Designing a minibinder against a bacterial EAL domain-containing protein

The target was a bacterial EAL domain-containing protein: MRKLSNISVEDILNKDVNRFILNKLKESSISEKIVFEIIESEGIENFNQVLEFIKSVKSYGAKVSIDDFGTGYSNFDYLMKLKVDYIKIDGSMIKNIDTDENSQIITKTIVNFAKNMGIKTIAEFVCSKNVFMKVQELEVDFSQGYYFGEPTDKIL

The starting binder was: QPDYRAPNLPIIADADSPEAIRMAMEIIEYIVKAQARSSGDRVDGREVRRRLRRLARRALAAARAGRPAPMREELRDSSGRRVPLELRLVPFPQ

Predicted complex (target, then binder):
């Protein structure tokens, strides 16, 4: 699986890029239809800058998601302070969750934490019925993936 | 030749909002231009917009088929390096 990077700290620290993003959101009536994804490790490493960015984009109605949660940087204390709207549970944890008891325990812990904080959870790369049934059993809020068909060579 | 790493901003936009899709494309264009400039290069903004429109059509078709996926295109900067573009459209839950 190729890991997609989302907003990087370099983009947030670039004042021209930051100002451009905020101005576009400020001028818009549809900011709530945009989600910015931030990788958990980058959020921890640059906490103050990331926190200010989250506050700013949310003040104009945009949503923020932490990506790759559960990949070794899972720090619930920092997550509480960032006040994100979504947590995306990494696909490496999801892909065998129907048979991997450790992934099930970690995912349940994440879901219970997110529920207490009002954060919605997203499972990525839900690729089979058994994975989907387990993800639902663990009470993850949303699922993404190719469960009902994989578009590997299909472009619409 | 060395390639750029993918520009890091798949902004997720609501597939059912043309305005959100346009905003996402404008933000991506700005970031790609800024990244090229910080490397001493430049990209052709008309080429970037053309590629982003094609990306958006492909991403929208995937979302409407019930299979949203990140879509990718590539262009070249002034030094001949490849500049990847990436966009993801998802129907937002109501």
């Amino acid at each position: 699986m190729r890991k997609l990077s989302n907003i990087s700290v370099e983009d947030i620290l670039n004042k021209d890029v930051n100002r451009f993003i905020l101005n576009k959101l400020k001028e818009s009536s549809i900011s709530e239809k945009i989600v910015f994804e931030i990788i958990e490790s980058e959020g921890i490493e640059n906490f103050n800058q990331v926190l200010e960015f989250i506050k700013s984009v949310k003040s104009y109605g945009a949503k923020v998601s932490i990506d790759d949660f559960g990949t070794g940087y899972s720090n619930f204390d920092y997550l509480m302070k960032l006040k994100v709207d979504y947590i995306k549970i990494d696909g490496s944890m999801i892909k065998n969750i129907d048979t991997d008891e450790n992934s099930q325990i970690i995912t349940k812990t994440i879901v219970n934490f997110a529920k207490n904080m009002g954060i919605k959870t997203i499972a990525e790369f839900v690729c089979s019925k058994n994975v989907f049934m387990k993800v639902q059993e663990l009470e993850v809020d949303f699922s993404q993936g190719y469960y009902f068909g994989e578009p590997t060579d299909k472009i619409l | 030749q060395p390639d750029y790493r993918a520009p890091n901003l798949p902004i997720i936009a609501d597939a059912d909002s043309p305005e959100a899709i346009r905003m996402a494309m404008e933000i991506i264009e700005y970031i790609v231009k800024a990244q090229a400039r910080s490397s001493g290069d430049r990209v052709d903004g008309r080429e970037v917009r053309r590629r982003l429109r094609r990306l958006a059509r492909r991403a929208l078709a995937a979302a409407r088929a019930g299979r949203p996926a990140p879509m990718r295109e590539e262009l070249r900067d002034s030094s001949g390096r490849r500049v990847p573009l990436e966009l993801r459209l998802v129907p937002f839950p109501q």

Every structure and outcome described here was computed rather than measured, with each edit judged by how the predicted interface scored.

Candidate 1 made the edit I11Y in the binder's first strand, where the isoleucine lay against target F36. It scored below the starting design, which remained the baseline. The binder shifted, and the tyrosine only grazed target I7 and V35. A large ring with a polar tip probably did not fit the space beside F36.

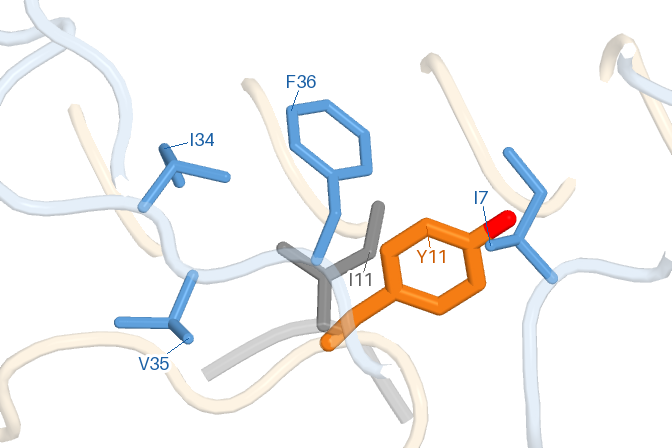
I11Y with target I7, I34, V35 and F36, showing the old side chain in gray, the new one in orange and target residues in blue. Dashes in these pictures mark polar contacts in a single prediction; the discussion ignores those that don't recur across predictions.

Candidate 2 tried R57L in the second helix, at an arginine with no consistent target contact. The result was about level with the baseline, and the edit was not kept. Leucine found no partner either, suggesting that charge here mattered little to the interface.

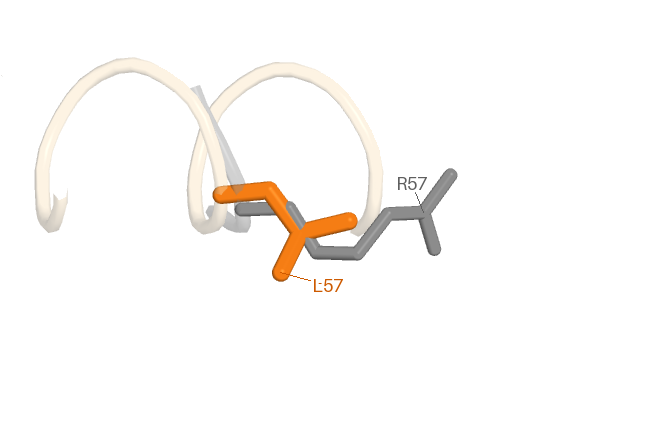
R57L, with no target residue near enough to draw.

In candidate 3, I27K replaced a first-helix isoleucine that rested on target I21. This scored far below the baseline. The binder could no longer be placed reliably, so there were no new contacts to interpret. The likely problem was burying a charged amine against a hydrophobic surface, where it would lose water without gaining a partner.

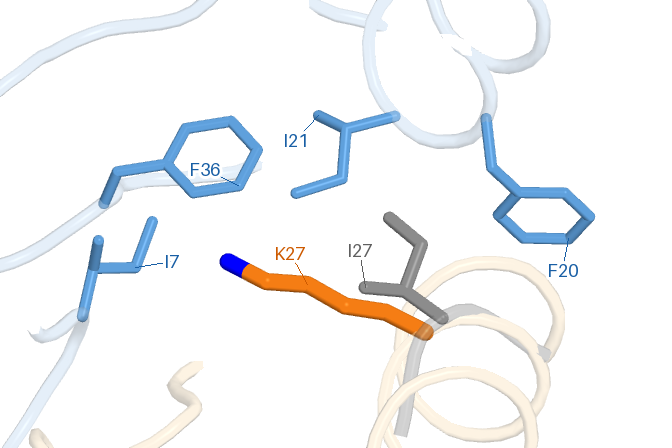
I27K overlaid on the earlier design's pose, with target I7, F20, I21 and F36.

Candidate 4 carried S17M, in a loop where serine touched target K33. It came in below the baseline. Methionine reached both target I30 and K33, but the binder moved. Binder N8 gained a backbone hydrogen bond to target N6 and binder Y30 met target D16, while binder I31 left target V17 and binder R88 lost its hydrogen bond to target Q144. Making room for the longer side chain may have cost more than it returned.

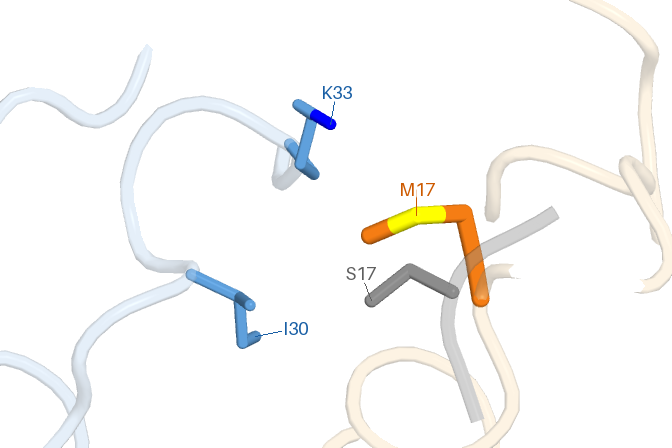
S17M beside target I30 and K33.

Candidate 5 combined E19I, R88L and P93V. Binder E19, in the first helix, had touched target I30, and the loop residue P93 had touched target F142. From the third strand, R88 had formed a salt bridge with target E124 and a hydrogen bond with target Q144, despite the nearby positive charge of target K88. The combination scored far below the baseline and gave no dependable binding arrangement. Leucine cannot make the arginine's polar interactions, which was a plausible cause, but none of these edits was tested alone.

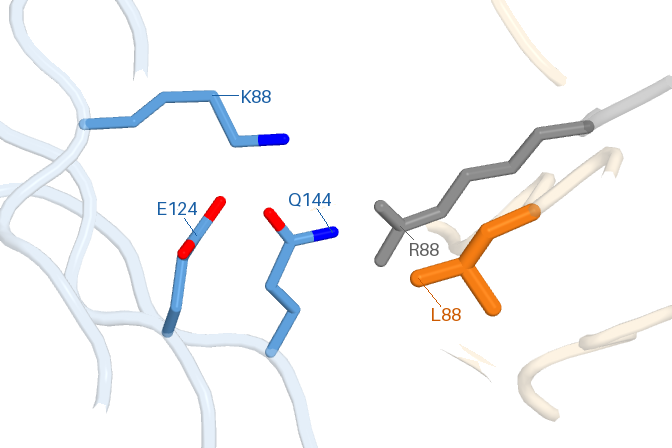
R88L with target K88, E124 and Q144.

Candidate 6 introduced I28G at a first-helix position without a stable target contact. It scored much like the baseline and was set aside. Glycine also stayed clear of the target. Although glycine tends to destabilize helices, any such cost did not show in the predicted interface.

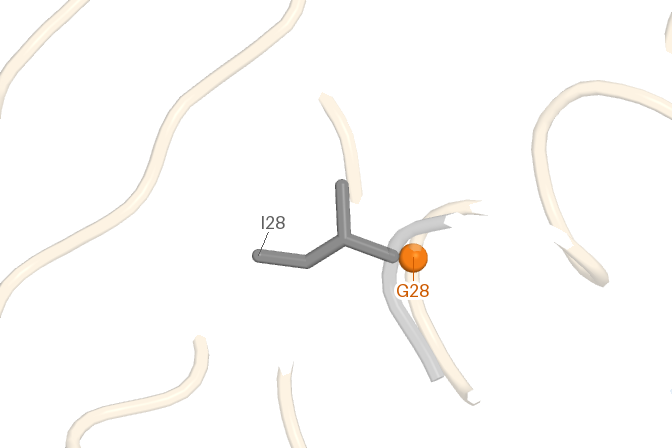
I28G, with no target residue within drawing range.

Candidate 7 brought together A20E, A61M and R67L. Binder A20 in the first helix had sat against target K33, A61 in the second helix had no regular partner, and loop residue R67 had touched target G149. The score fell far below the baseline, and the binder's placement became uncertain. Glutamate near a lysine might look attractive, but it could have been too large for a space filled by alanine. The other edits could also have been responsible.

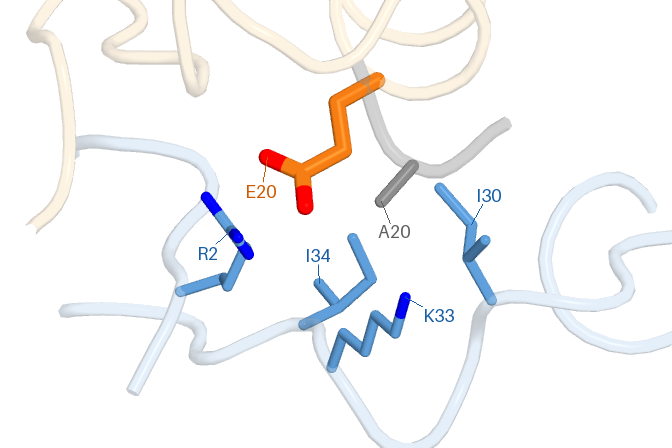
A20E among target R2, I30, K33 and I34.

Candidate 8 made the single edit M23W, where the first-helix methionine nestled against target I30 and I34. It scored far below the baseline, with no trustworthy model of the complex. Hydrophobic character alone was apparently insufficient. Methionine can bend into a narrow space, whereas the broad, rigid tryptophan ring probably kept the helix from seating.

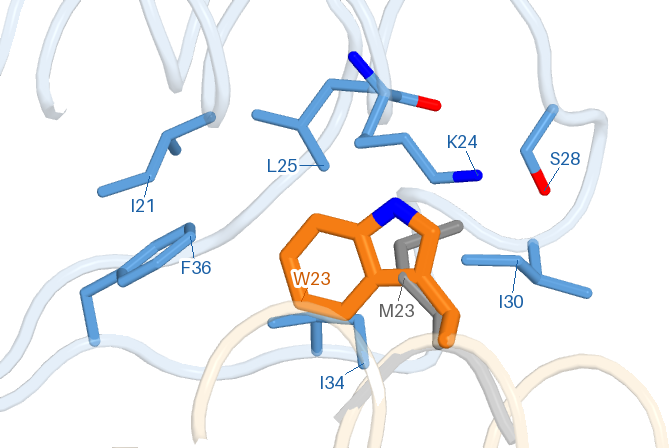
M23W with target I21, K24, L25, S28, I30, I34 and F36.

Candidate 9 tried I31L further along that helix, at a residue touching target V17. This one landed below the baseline. Leucine kept the V17 contact and added target D11, so the contacts did not readily explain the drop. The different branching may have suited the surface less well.

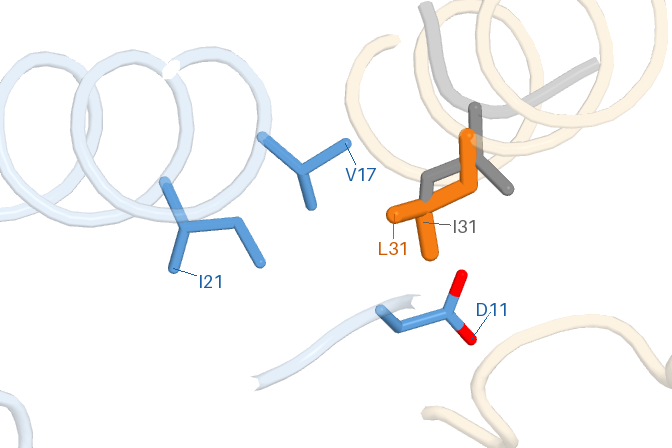
I31L near target D11, V17 and I21.

Candidate 10 placed P10L in the first strand, where proline only brushed target S5 and N6. It scored far above the baseline and replaced it. L10 formed a backbone-to-backbone hydrogen bond with target E37 and also lay against that residue. Proline lacks a backbone NH and restricts strand geometry, so replacing it likely extended the pairing already made by binder I12 with target V35 and binder D14 with target K33.

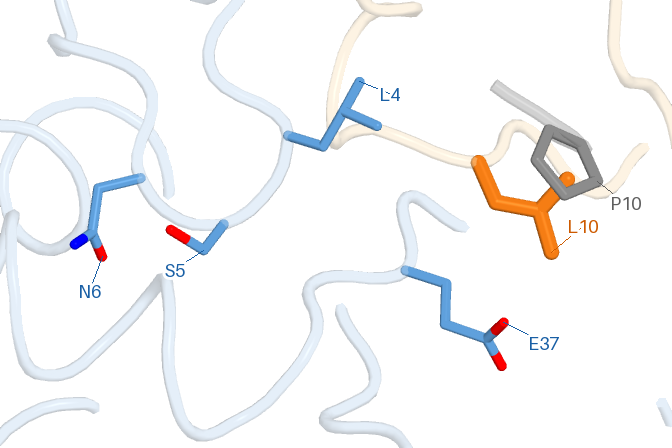
P10L with target L4, S5, N6 and E37.

With L10 in place, candidate 11 added N8S at a loop asparagine that made glancing contact with target I7. The score was essentially unchanged, and the baseline kept N8. Serine hydrogen-bonded to the backbone of target V9 and touched target E42, but these contacts brought no evident benefit by themselves.

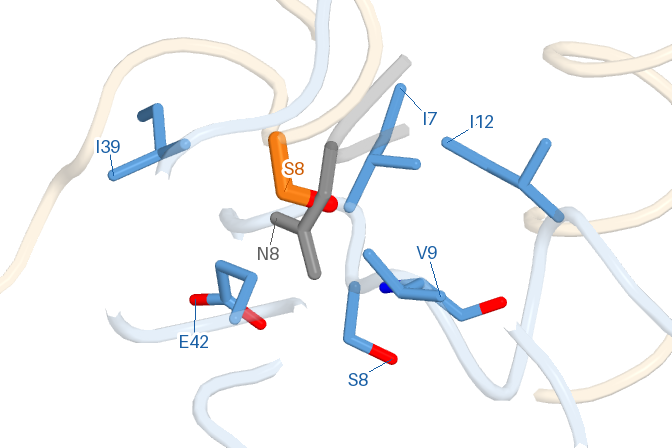
N8S alongside target I7, S8, V9, I12, I39 and E42.

Candidate 12 tested Y30H, where the first-helix tyrosine leaned on target V17 and F20. It roughly tied the baseline and was not adopted. Histidine retained both contacts and hydrogen-bonded to target D16, which also gained a salt bridge from binder R37. Either ring seemed adequate, and the added polar interactions may have offered little over contact with water.

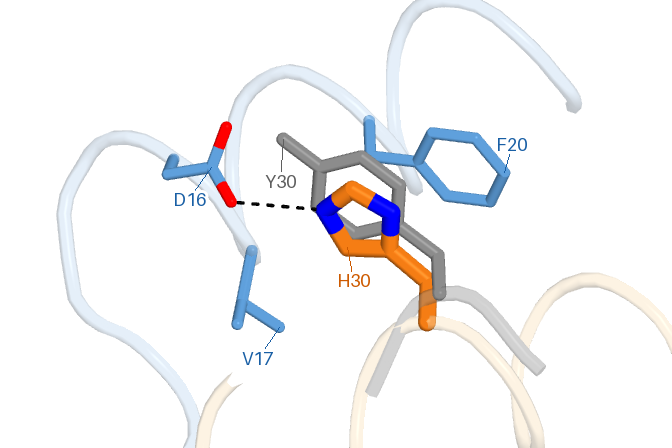
Y30H with target D16, V17 and F20.

Candidate 13 made L9M in the first strand, at a leucine lying on target F36. It scored on a par with the baseline, so leucine stayed. Methionine touched target I7, I12, F36, I38 and F53, and binder I31 picked up target I7. The wider reach gave no advantage, perhaps because fixing a flexible side chain in place offset the extra packing.

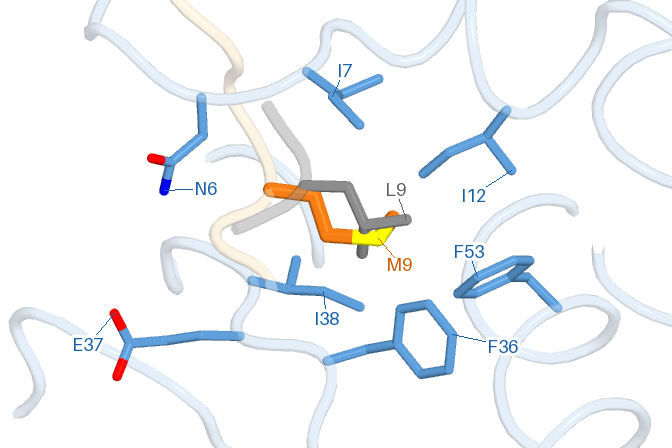
L9M among target N6, I7, I12, F36, E37, I38 and F53.

Candidate 14 combined I12T, A13L and M23R. In the first strand, binder I12 had packed against target V35 and shared a backbone hydrogen bond with it, while A13 had skimmed target K33 and I34. Binder M23 had contacted target K24, S28, I30 and I34 in this baseline. Together the edits scored far below it, leaving the binding mode unresolved. Arginine against the target's isoleucines was a reasonable suspect, given the earlier sensitivity of position 23, but a more polar residue at 12 or a bulkier one at 13 could have contributed.

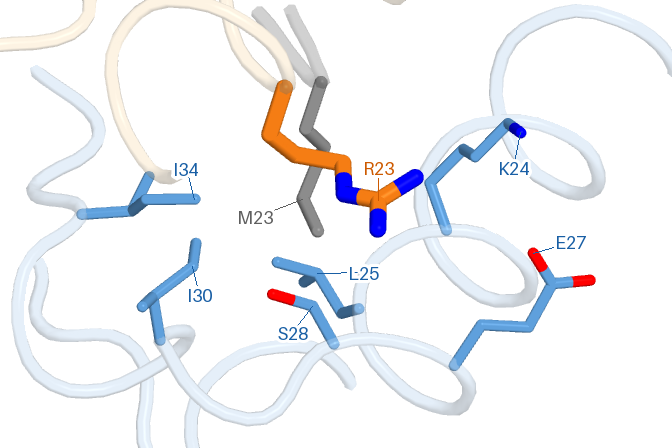
M23R with target K24, L25, E27, S28, I30 and I34.

Candidate 15 grouped R5Y, N8S and I11V. Binder R5, in a loop, had touched target R2 and L4, placing like charges close together. Binder N8 had lightly touched target I7, and I11 had rested on target F36. This set scored above the baseline, and all three edits were carried forward. Y5 lay against target K3, S8 hydrogen-bonded to target E42 and the backbone of target I7, and V11 kept the F36 contact. Binder L9, Q35 and P93 also gained contacts with target I38, I7 and K154, respectively. Relief of charge repulsion or a better-seated strand might explain the gain. Since N8S alone had been neutral, at least one other edit was probably needed, but their shares could not be separated.

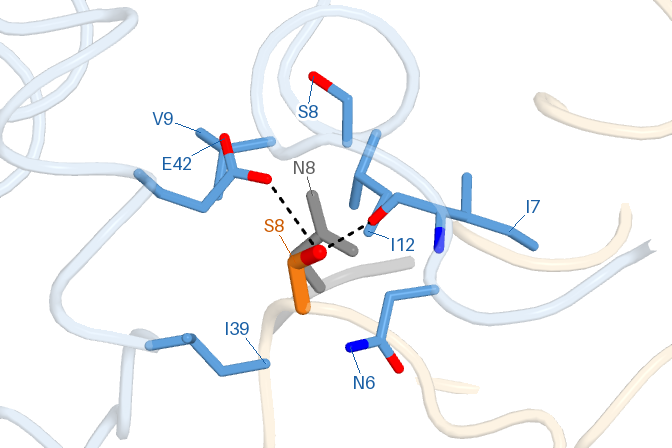
N8S with target N6, I7, S8, V9, I12, I39 and E42.

Candidate 16 tried L10Y, at the leucine that touched target E37 and paired with its backbone. The outcome was a score below the baseline. Tyrosine preserved those interactions and reached target I39, and binder Y30 met target D16, but binder L9 lost target I38. The backbone bond was evidently not the whole story at position 10, and the larger ring may have nudged its neighbor out of place.

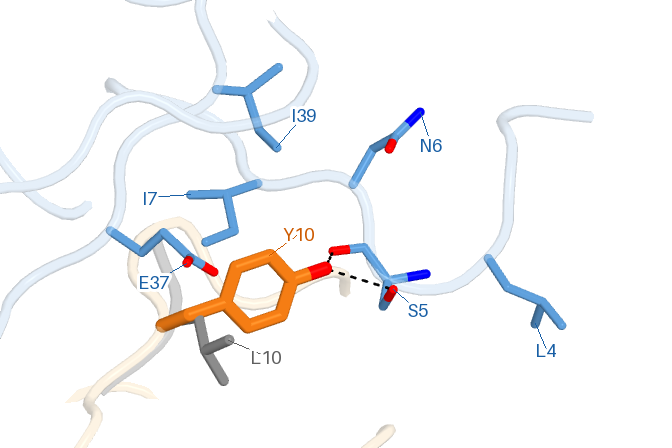
L10Y near target L4, S5, N6, I7, E37 and I39.

Candidate 17 joined L9M, I31L and S38R. Binder L9 had been tucked against target F36, I38 and F53, I31 had touched target I12, and S38 in the first helix had no lasting contact. It scored far below the baseline. R38 formed salt bridges with target E10 and D11, L31 met target D11 and V17, and binder I12 gained target L156. However, M9 only grazed target I21, F36 and E37. Binder S8 lost its bond to the target I7 backbone, L10 its packing against target E37, and P93 its contact with target K154. The new helix contacts may have come at the strand's expense. I31L had already hurt alone and L9M had been neutral, but on earlier baselines, so the blame remained uncertain.

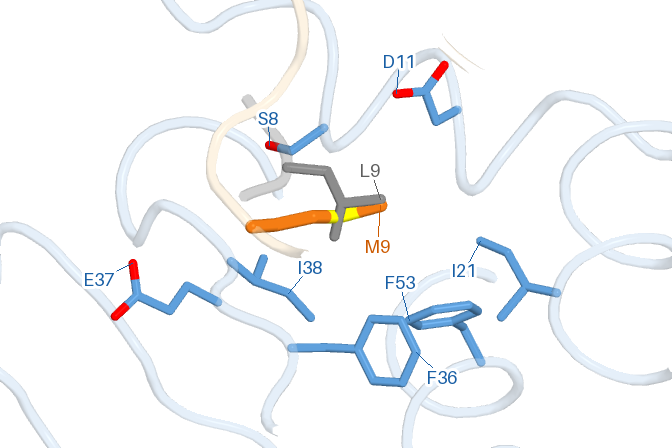
L9M with target S8, D11, I21, F36, E37, I38 and F53.

Candidate 18 reversed a loop charge with R67E, where arginine lay against target Y146. It scored about the same as the baseline and was not retained. Glutamate only brushed target Y146 and G149, and binder Q35 lost target I7, suggesting that the original contacts contributed little.

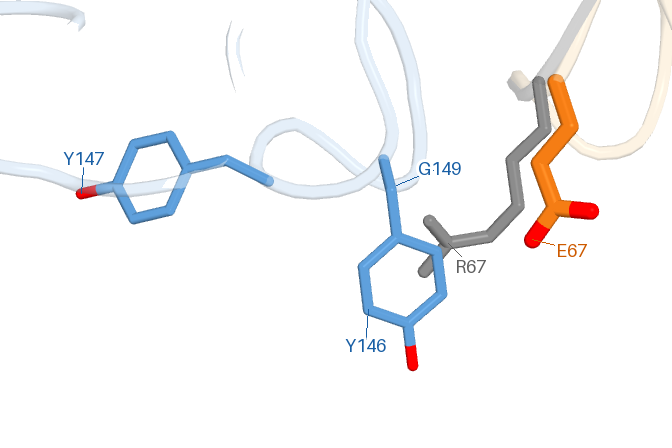
R67E beside target Y146, Y147 and G149.

The best design overall was candidate 15, which carried R5Y, N8S, P10L and I11V, scored far above the start and had a confidently predicted interface. Its sequence was: QPDYYAPSLLVIADADSPEAIRMAMEIIEYIVKAQARSSGDRVDGREVRRRLRRLARRALAAARAGRPAPMREELRDSSGRRVPLELRLVPFPQ

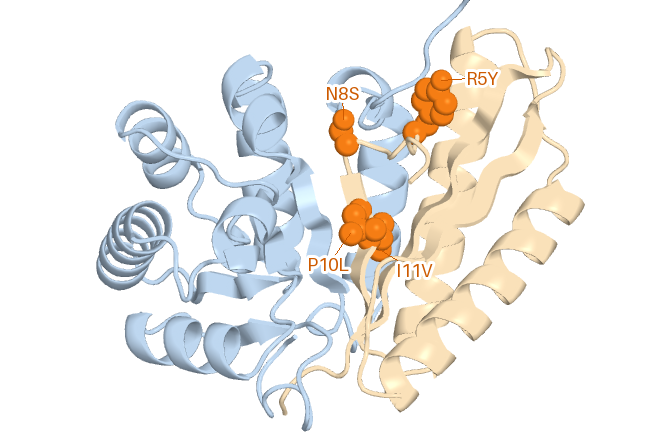
The whole final complex, with the target in pale blue, the binder in pale orange and side chains changed from the start as orange spheres.

Above all, the predictions favored a binder strand paired with the target's, with binder L10, I12 and D14 bonding to the backbones of target E37, V35 and K33. Position 10 did best with leucine, which offered a backbone NH without tyrosine's bulk. Beside it, aliphatic side chains suited the target's hydrophobic patch, with binder L9 on target F36, I38 and F53, and valine or isoleucine at 11 on F36. In the preceding loop, uncharged Y5 and hydrogen-bonding S8 were favored as a set with V11.

On the first helix, the predictions favored flexible M23 against target I30 and I34, hydrophobic I27 against target I21 and F36, and isoleucine over leucine at 31, with either tyrosine or histidine at 30 over target V17 and F20. The best design also retained small residues at 17 and 20 and salt bridges from binder E26 to target K24 and binder R88 to target E124, although the individual value of A20 and those bridges was not established. For predicted binding, the things to avoid were proline at 10, large rings at 10, 11 or 23, a positive charge at 27, and extra contacts gained by unseating the strand.